Researcher: How can a binder cover exposed hydrocarbon while also satisfying the polar and charged groups around it? That is the problem at this largely helical site on an HPt domain-containing protein, where leucines, isoleucines and a phenylalanine lie among serines, asparagines and acidic residues.

The target sequence is: MSNENLIDPEAIENLRALSPDDGDGFLRDIIGIYIEDTPKRVQEMKESLVAADQPKFTRAAHSIKGSSSNIGATEVRALAEKLEHDSRNNGLAGLEARIAQLEASFAATCVQLAKIVPQG

The starting nanobody is: QWQLVESGGGLVQAGGSLRLSCTASGFTIEELLVGWYRQTAGNEREWVAFIMFEDITGYADSVKGRFTISRDNAKNTVYLQMNSLKPEDTAVYYCATVDNEGRGYRKYWGQGTPVTVSS

Computed backbone of the complex, before any changes:
């Protein structure tokens, strides 16, 4: 079952190693923040499309890229990076479907995160 | 050489305040996950606070409302403002960061800065 490269296991182990004896409390808190924050950034992207606010869209994509990098969410990071680049350089035309793709990737990523650190 | 250096520790009376600094050299701390940890003699290191991308923060229950973590990217520094200090906060304080970008895994720990809170 290695065809799902949504979360880099080494990134998770790096975070665990920062607080190894707390029953994954530190890791759980970081992952919880990521799960809560990312939908807010996606909502900002959607609102920015409606408002034709390119800088706001690009900043939201940048934020998702950065937080995904912190926890090793590799596919979400890659999708957010491309959205950031394309919105900055090419404007907002045609990005609705790619936001939906990002949302789907994020949902699948959350399923894997729940297996790694069950919320308790 | 890539390193983190903690500073700002010292002796303070209960109820007092200290501000710890964690300065990176040799690499940029911006956008990295940075944590503060503490260790008392004979015990395991415990996390205290962290700061993530976009300055999103988290705190251990024992310090919520008393400690504040922040970042100044221009100085390549992360701070821990410690208010309302208690004798139980006495420990050596460490900062650490992890670089999980696609360049490979890197962990950096500082040397620690001792904090003593007297009653």
């Amino acid at each position: 079952m290695s065809n799902e490269n949504l979360i880099d296991p080494e990134a998770i182990e790096n975070l665990r190693a920062l607080s190894p004896d707390d029953g994954d409390g530190f890791l759980r808190d970081i992952i919880g923040i990521y799960i809560e924050d990312t939908p807010k950034r996606v909502q900002e992207m959607k609102e920015s499309l409606v408002a034709a606010d390119q800088p706001k869209f690009t900043r939201a994509a940048h934020s998702i890229k950065g937080s995904s990098s912190n926890i090793g969410a590799t596919e979400v990071r890659a999708l957010a990076e491309k959205l950031e680049h394309d919105s900055r350089n090419n404007g907002l035309a045609g990005l609705e479907a790619r936001i939906a793709q990002l949302e789907a990737s994020f949902a699948a990523t959350c399923v894997q995160l729940a297996k790694i650190v069950p919320q308790g | 050489q890539w390193q983190l250096v903690e500073s700002g520790g010292g002796l303070v009376q209960a109820g007092g305040s200290l501000r710890l600094s964690c300065t990176a050299s040799g690499f940029t701390i911006e956008e990295l996950l940075v944590g503060w940890y503490r260790q008392t003699a004979g015990n395991e290191r415990e996390w205290v606070a962290f700061i993530m991308f976009e300055d999103i923060t988290g705190y251990a229950d024992s310090v919520k409302g008393r400690f504040t973590i922040s970042r100044d990217n221009a100085k390549n520094t992360v701070y821990l403002q410690m208010n309302s200090l208690k004798p139980e906060d006495t420990a050596v304080y460490y900062c650490a960061t992890v670089d999980n970008e696609g360049r490979g895994y890197r962990k950096y720990w500082g040397q620690g800065t001792p904090v003593t809170v007297s009653s």

Modeller: All structures and binding effects here are computed estimates that only experiments could confirm. Numbering runs sequentially along each chain, without an antibody scheme. Each round edits the incumbent, the best binder so far, and is judged against it.

Researcher: What does N100L do in CDR3?

Modeller: N100 rests against target A11 and hydrogen-bonds to target N14 and the N70 backbone. The predicted effect is strongly negative, so the start remains the incumbent. Leucine touches N14 and N70 but cannot hydrogen-bond through its side chain, probably leaving polar groups unsatisfied.

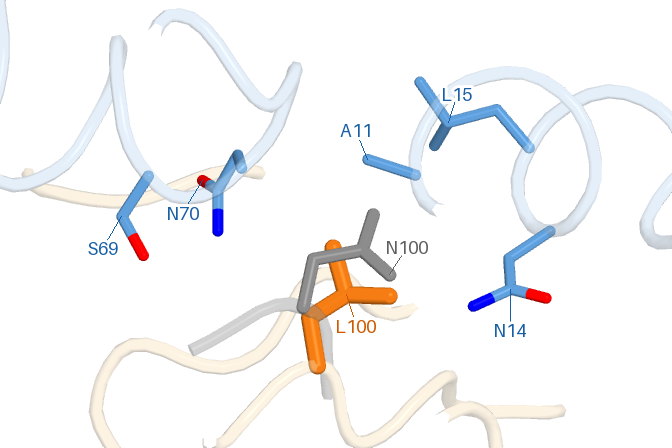
N100L, with the old side chain gray, the new one orange, and target A11, N14, L15, S69 and N70 blue. Each close-up shows one of several predicted models, with close polar atoms joined by dashes; only those that persist from model to model count as bonds in the text.

Researcher: And N100H, replacing that same hydrogen-bonding asparagine?

Modeller: Predicted binding is about unchanged, and N100 stays. Histidine lies against target S69 without the original bonds, suggesting that polarity matters more here than those particular partners.

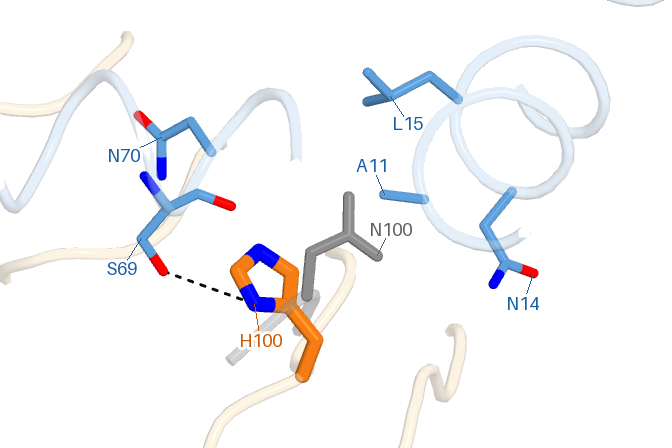
N100H near target A11, N14, S69 and N70.

Researcher: What about L32K/I56K?

Modeller: L32 in CDR1 only grazes target N70, while I56 in CDR2 contacts target I33 and D37. The pair is predicted to improve binding and enters the incumbent. K32 remains peripheral. K56 keeps I33 and forms a salt bridge with D37, despite the target's positive R41 nearby, and binder K107 gains contact with target L18. The salt bridge is a plausible cause, but neither edit is tested alone.

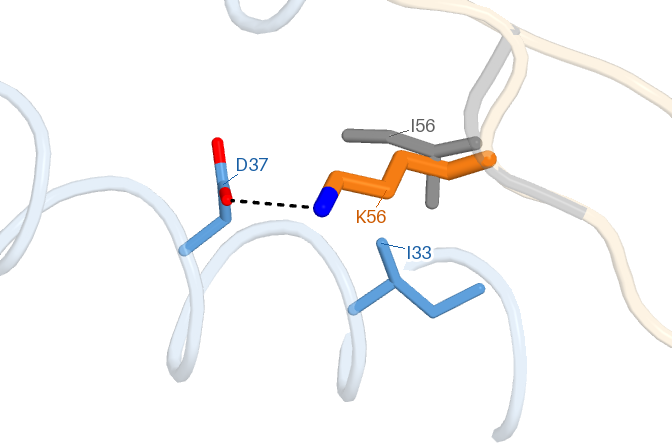
I56K beside target I33 and D37.

Researcher: What happens with R103K in CDR3?

Modeller: R103 has no lasting contact with the target. The predicted effect is neutral, and the edit is not kept. Lysine finds no steady partner either, which likely explains the indifference.

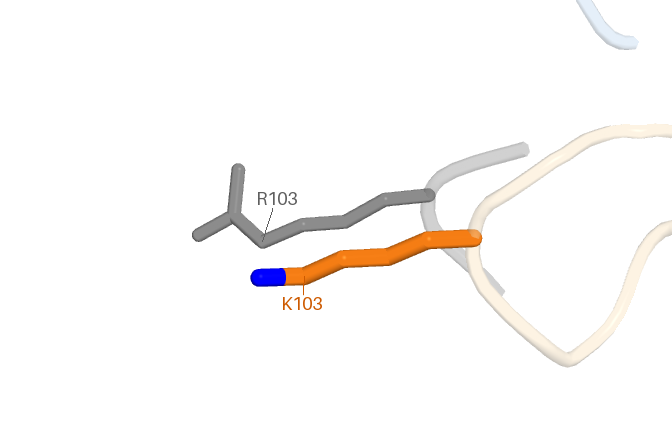
R103K, with no target residue close enough to draw.

Researcher: And Y105E, further along that loop?

Modeller: Y105 hydrogen-bonds to target D8 and lies across D8, E10, A11 and N14. Predicted binding holds roughly level, so tyrosine stays. Glutamate makes no steady contact, while binder L33 picks up target N70. The tyrosine's contacts seem dispensable in this background.

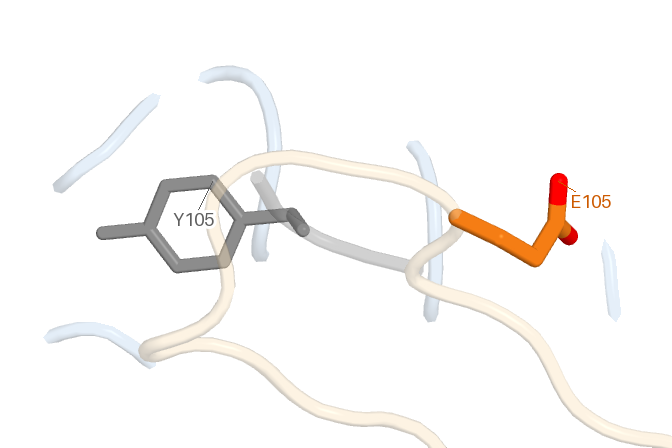
Y105E, with the old binder laid onto the new pose and no target residue close enough to draw.

Researcher: How does V98L fare?

Modeller: V98 in CDR3 sits against target N14 and L18. The predicted effect is positive, and the edit is carried forward. Leucine keeps both and reaches target L15, probably filling the hydrophobic patch better. The loop also adjusts: binder G104 makes a backbone hydrogen bond to N14, and binder Y105 reaches target G72.

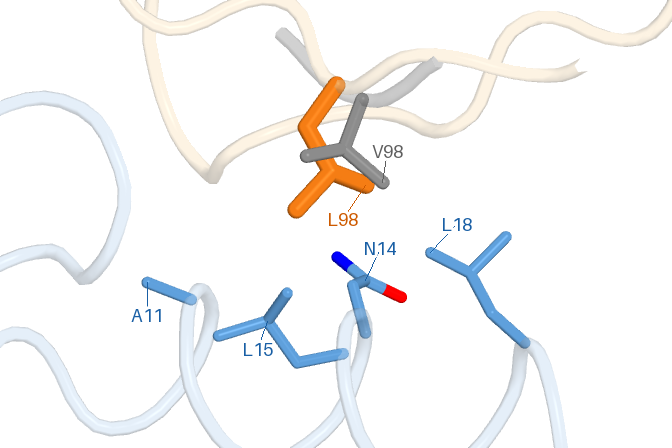
V98L among target A11, N14, L15 and L18.

Researcher: With that leucine in place, what does Y105S do?

Modeller: Y105 now touches target D8, A11 and G72, hydrogen-bonds to the target's S69 backbone, and bonds to N14 through its own backbone. There is little predicted change, and the incumbent stands. Serine hydrogen-bonds with target E10 and N14, while binder N100 gains bonds to the target's S69 and N70 backbones. These may compensate for the missing ring.

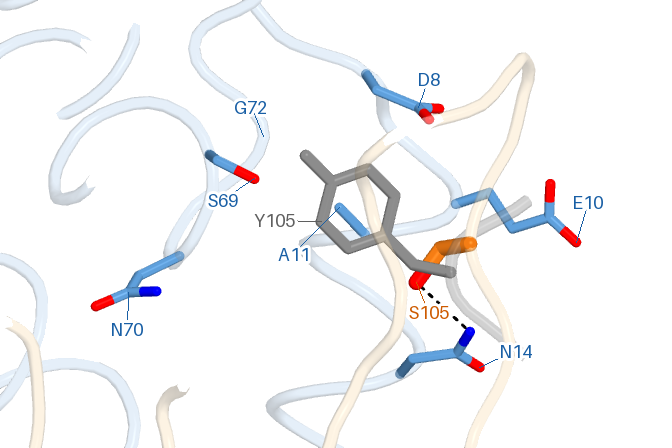
Y105S with target D8, E10, A11, N14 and S69.

Researcher: And Y105Q, starting from those same tyrosine contacts?

Modeller: It is predicted to impair binding and is dropped. Glutamine bonds to target D8 and the A11 backbone but misses S69, and binder F53 and G104 lose their backbone bonds to the target. Those losses may outweigh the gains.

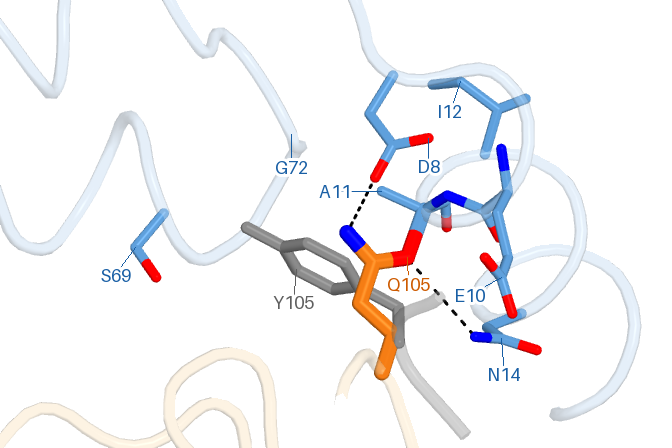
Y105Q with target D8, A11, N14 and S69.

Researcher: What about Y105F, which removes only the hydroxyl from that tyrosine?

Modeller: The predicted effect is negative, so Y105 remains. Phenylalanine lies on target E10, A11 and N14, without the bonds to N14 and S69. A ring lacking its polar anchor may sit poorly here, whereas little serine allows substitute bonds.

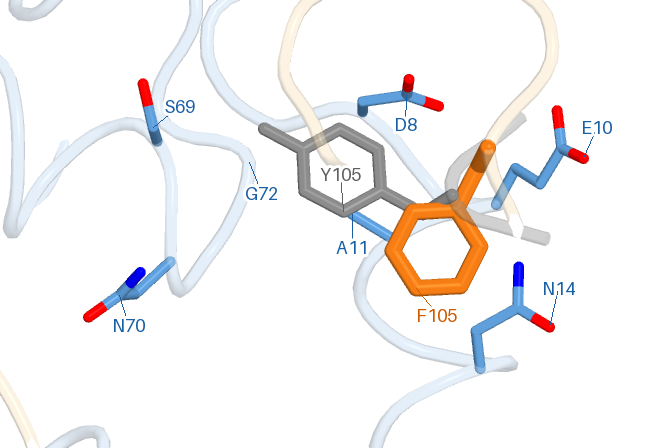
Y105F with target E10, A11, N14 and S69.

Researcher: What does A96V do at the base of CDR3?

Modeller: A96 just brushes target L18. The edit is predicted to impair binding severely and is discarded. Valine makes fuller contact with L18, but binder L33 loses target I30 and N70, and binder Y37 loses target F26. The extra bulk probably disturbs neighbouring packing.

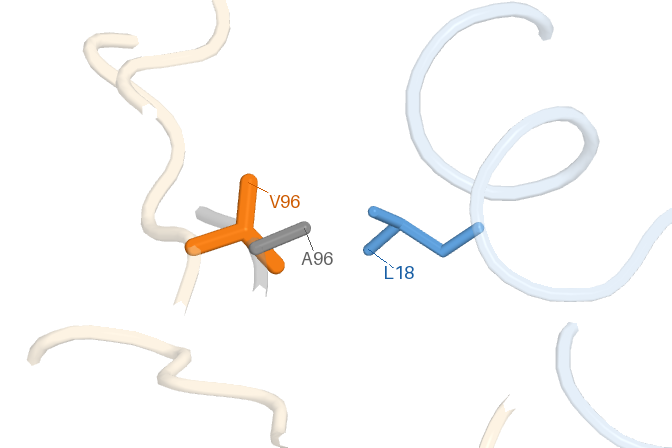
A96V beside target L18.

Researcher: And L98N?

Modeller: L98 covers target N14, L15 and L18. The predicted effect is sharply negative, and leucine stays. Asparagine scarcely reaches them, and binder G104 loses its bond to N14. Though similar in size, an amide is presumably a poor partner for the target's leucines.

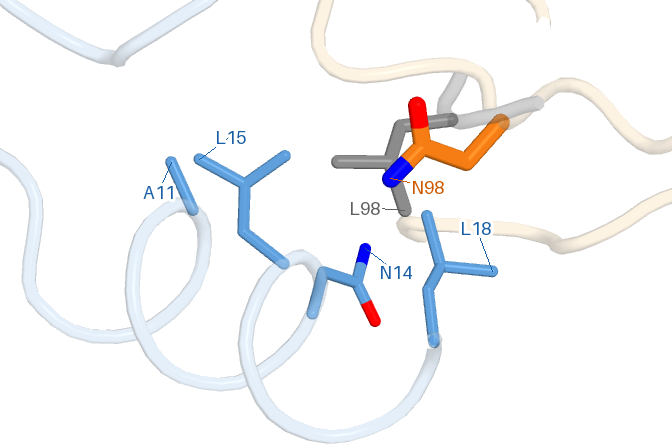
L98N among target A11, N14, L15 and L18.

Researcher: In CDR2, what follows from E54G?

Modeller: E54 touches and hydrogen-bonds to target S63, close to the like-charged D37. A large negative effect is predicted, so the edit is rejected. Glycine has no steady contact, and binder E31 and F53 lose their backbone bonds to target N70. Losing the S63 bond and loosening the loop may cost more than relieving the repulsion returns.

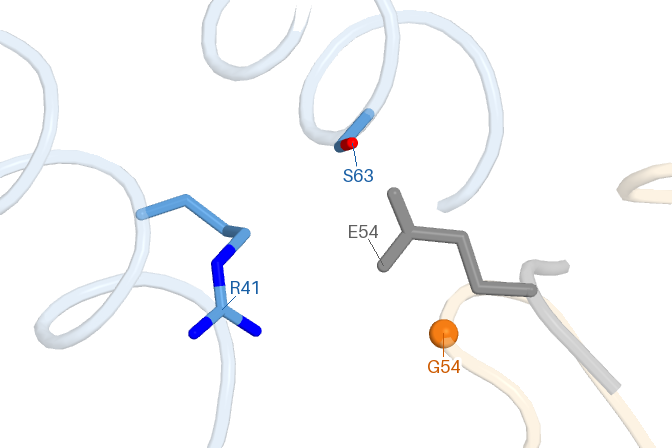
E54G near target R41 and S63.

Researcher: What about K107P in CDR3?

Modeller: K107 hydrogen-bonds to target N14 and leans on N14, A17 and L18. Proline is predicted to improve binding and joins the incumbent. It hardly touches N14 and L18, although binder L33 gains target L15. The local contacts do not explain the gain; proline may restrain the loop in a favorable shape.

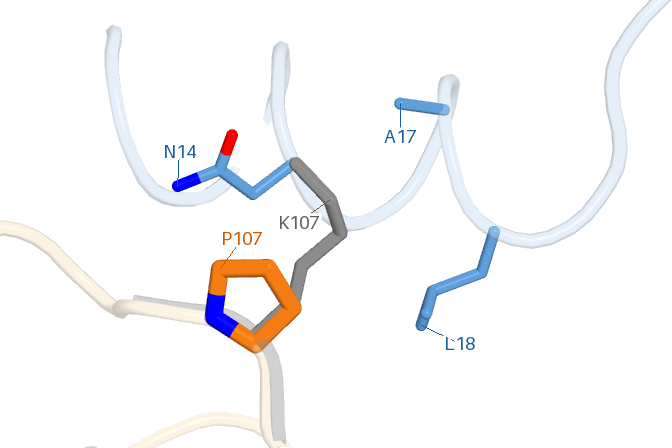
K107P near target N14, A17 and L18.

Researcher: How does F53Y compare?

Modeller: F53 in CDR2 contacts target I33, D37, G66 and S67, and its backbone bonds to N70. The predicted effect is about neutral, leaving phenylalanine in place. Tyrosine retains G66, S67 and the N70 bond, which may be the contacts that matter most.

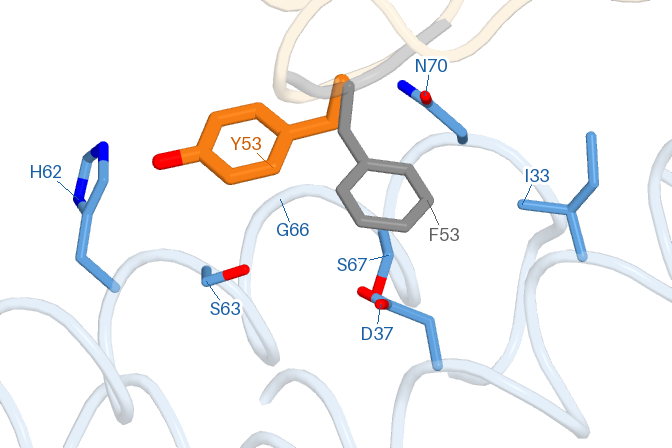
F53Y with target I33, D37, G66, S67 and N70.

Researcher: And M52L, next door?

Modeller: M52 nestles against target I30, I33 and N70. Here the predicted effect is negative, and methionine is retained. Leucine touches the same residues, but binder L33 loses target L15 and N70, and binder F53 loses target S67. A branched side chain probably fits less easily than flexible methionine.

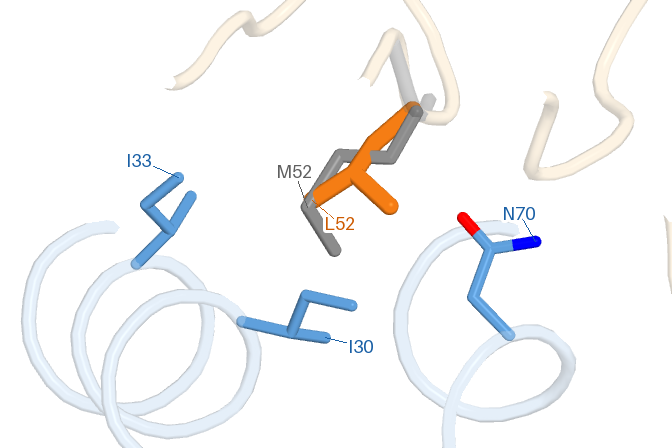
M52L against target I30, I33 and N70.

Researcher: What does F53S/Y105F do?

Modeller: F53 spans target I33, D37, G66 and S67, while Y105 now hydrogen-bonds to the target's S69 and G72 backbones. Together the edits are predicted to impair binding greatly, and neither is kept. Serine retains only G66 and the backbone bond to target N70. Phenylalanine keeps the tyrosine's packing but loses the S69 and G72 bonds. Both losses could contribute, and this round cannot separate them.

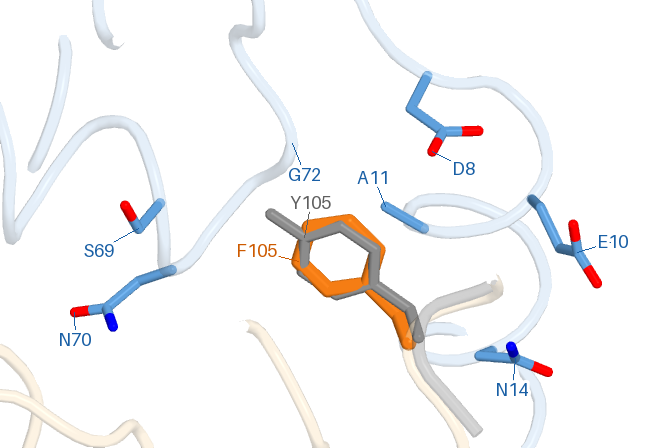
Y105F with target D8, A11, N14, S69 and G72.

Researcher: What about Y105S on the present incumbent?

Modeller: Y105 has those bonds to the target backbone and rests on target D8, A11 and G72. This time the predicted effect is strongly negative, so tyrosine stays. Serine keeps just its backbone bond to target N14, and binder E31 and L33 lose contacts with target N70. The same edit is neutral before K107P, so proline may prevent the loop from rearranging to compensate.

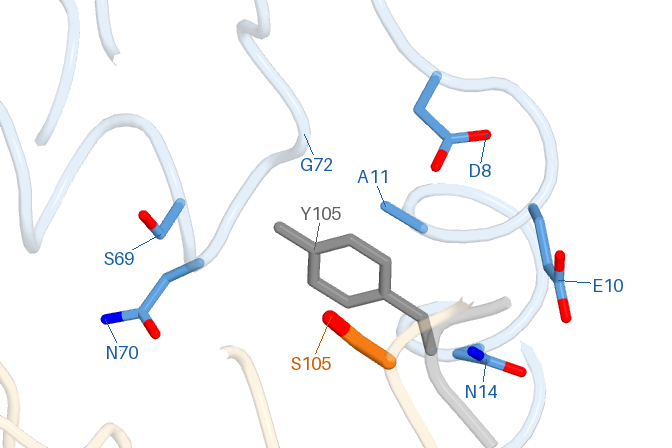
Y105S near target D8, A11, N14, S69 and G72.

Researcher: And E54L/R106S?

Modeller: E54 bonds to target S63, while R106 in CDR3 only skims target N14. The pair is predicted to impair binding heavily and is set aside. Leucine lies against target D37, serine grazes target E10, and the binder shifts position, losing the bond from its E31 to target H62. Loss of the S63 bond would fit with E54G, though R106S may share responsibility.

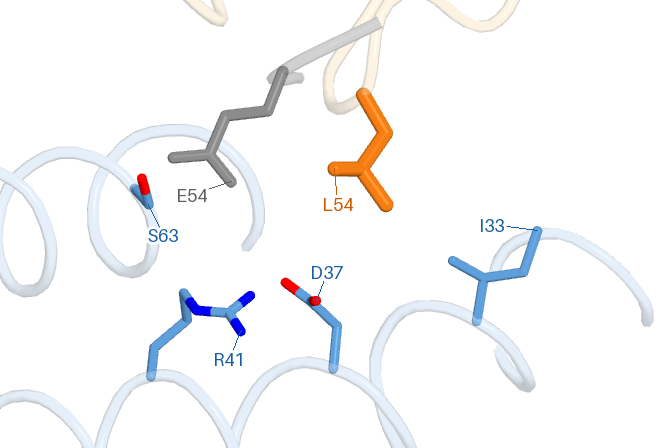
E54L with target I33, D37, R41 and S63.

Researcher: What comes of L98W/R106K?

Modeller: L98 contacts target N14, L15 and L18, with R106 at the fringe of N14. The predicted effect is large and negative, and the incumbent holds. Tryptophan keeps L15 and L18 but loses N14, while lysine stays marginal. Binder E31 and M52 also lose contacts with target N70. An oversized ring is a plausible cause, although the edits are not separated.

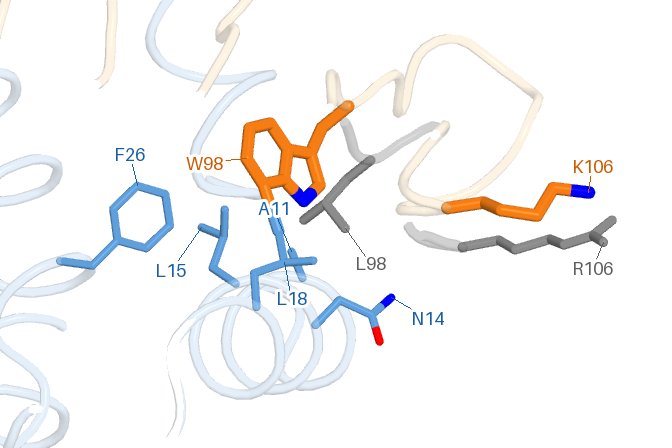
L98W/R106K with target A11, N14, L15, L18 and F26.

Researcher: Which design ranks highest overall?

Modeller: The one carrying L32K/I56K/V98L/K107P. Together these edits are predicted to improve binding greatly over the start, and the interface is modelled with confidence.

Its sequence is: QWQLVESGGGLVQAGGSLRLSCTASGFTIEEKLVGWYRQTAGNEREWVAFIMFEDKTGYADSVKGRFTISRDNAKNTVYLQMNSLKPEDTAVYYCATLDNEGRGYRPYWGQGTPVTVSS

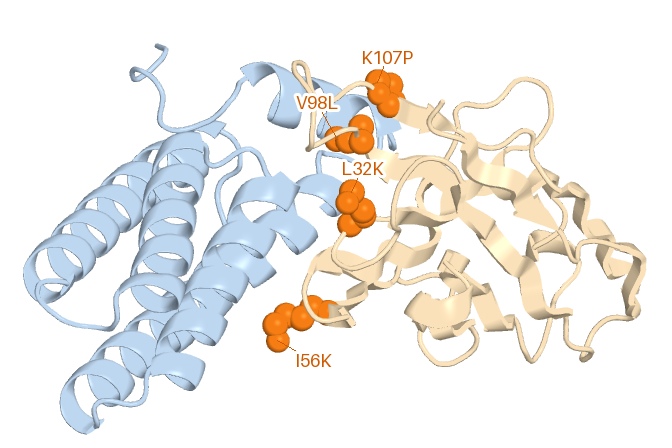
The whole final complex, with the target pale blue, the binder pale orange, and side chains that differ from the start as orange spheres.

Researcher: So what does this target want from a binder?

Modeller: The predictions favor closely fitted hydrophobic cover. Binder L33, Y37, W47, F50, M52, L98 and W109 spread over target L15, L18, F26, I30 and I33. On the binder, leucine suits position 98, flexible methionine suits 52, and small alanine suits 96, while 53 accepts phenylalanine or tyrosine against target G66 and S67.

Around that core, they favor polar partners: binder E31 for target H62, binder E54 for target S63, and a polar side chain at 100. Lysine at 56 complements target D37, though its predicted benefit is seen only alongside L32K. Proline is favored at 107, and with it, tyrosine at 105 bonding to the target's S69 and G72 backbones.

They disfavor extra bulk at 96, leucine at 52 or 100, asparagine and possibly tryptophan at 98, and removal of the glutamate at 54. They also caution against assuming that an edit tolerated at 105 stays tolerated once its loop changes.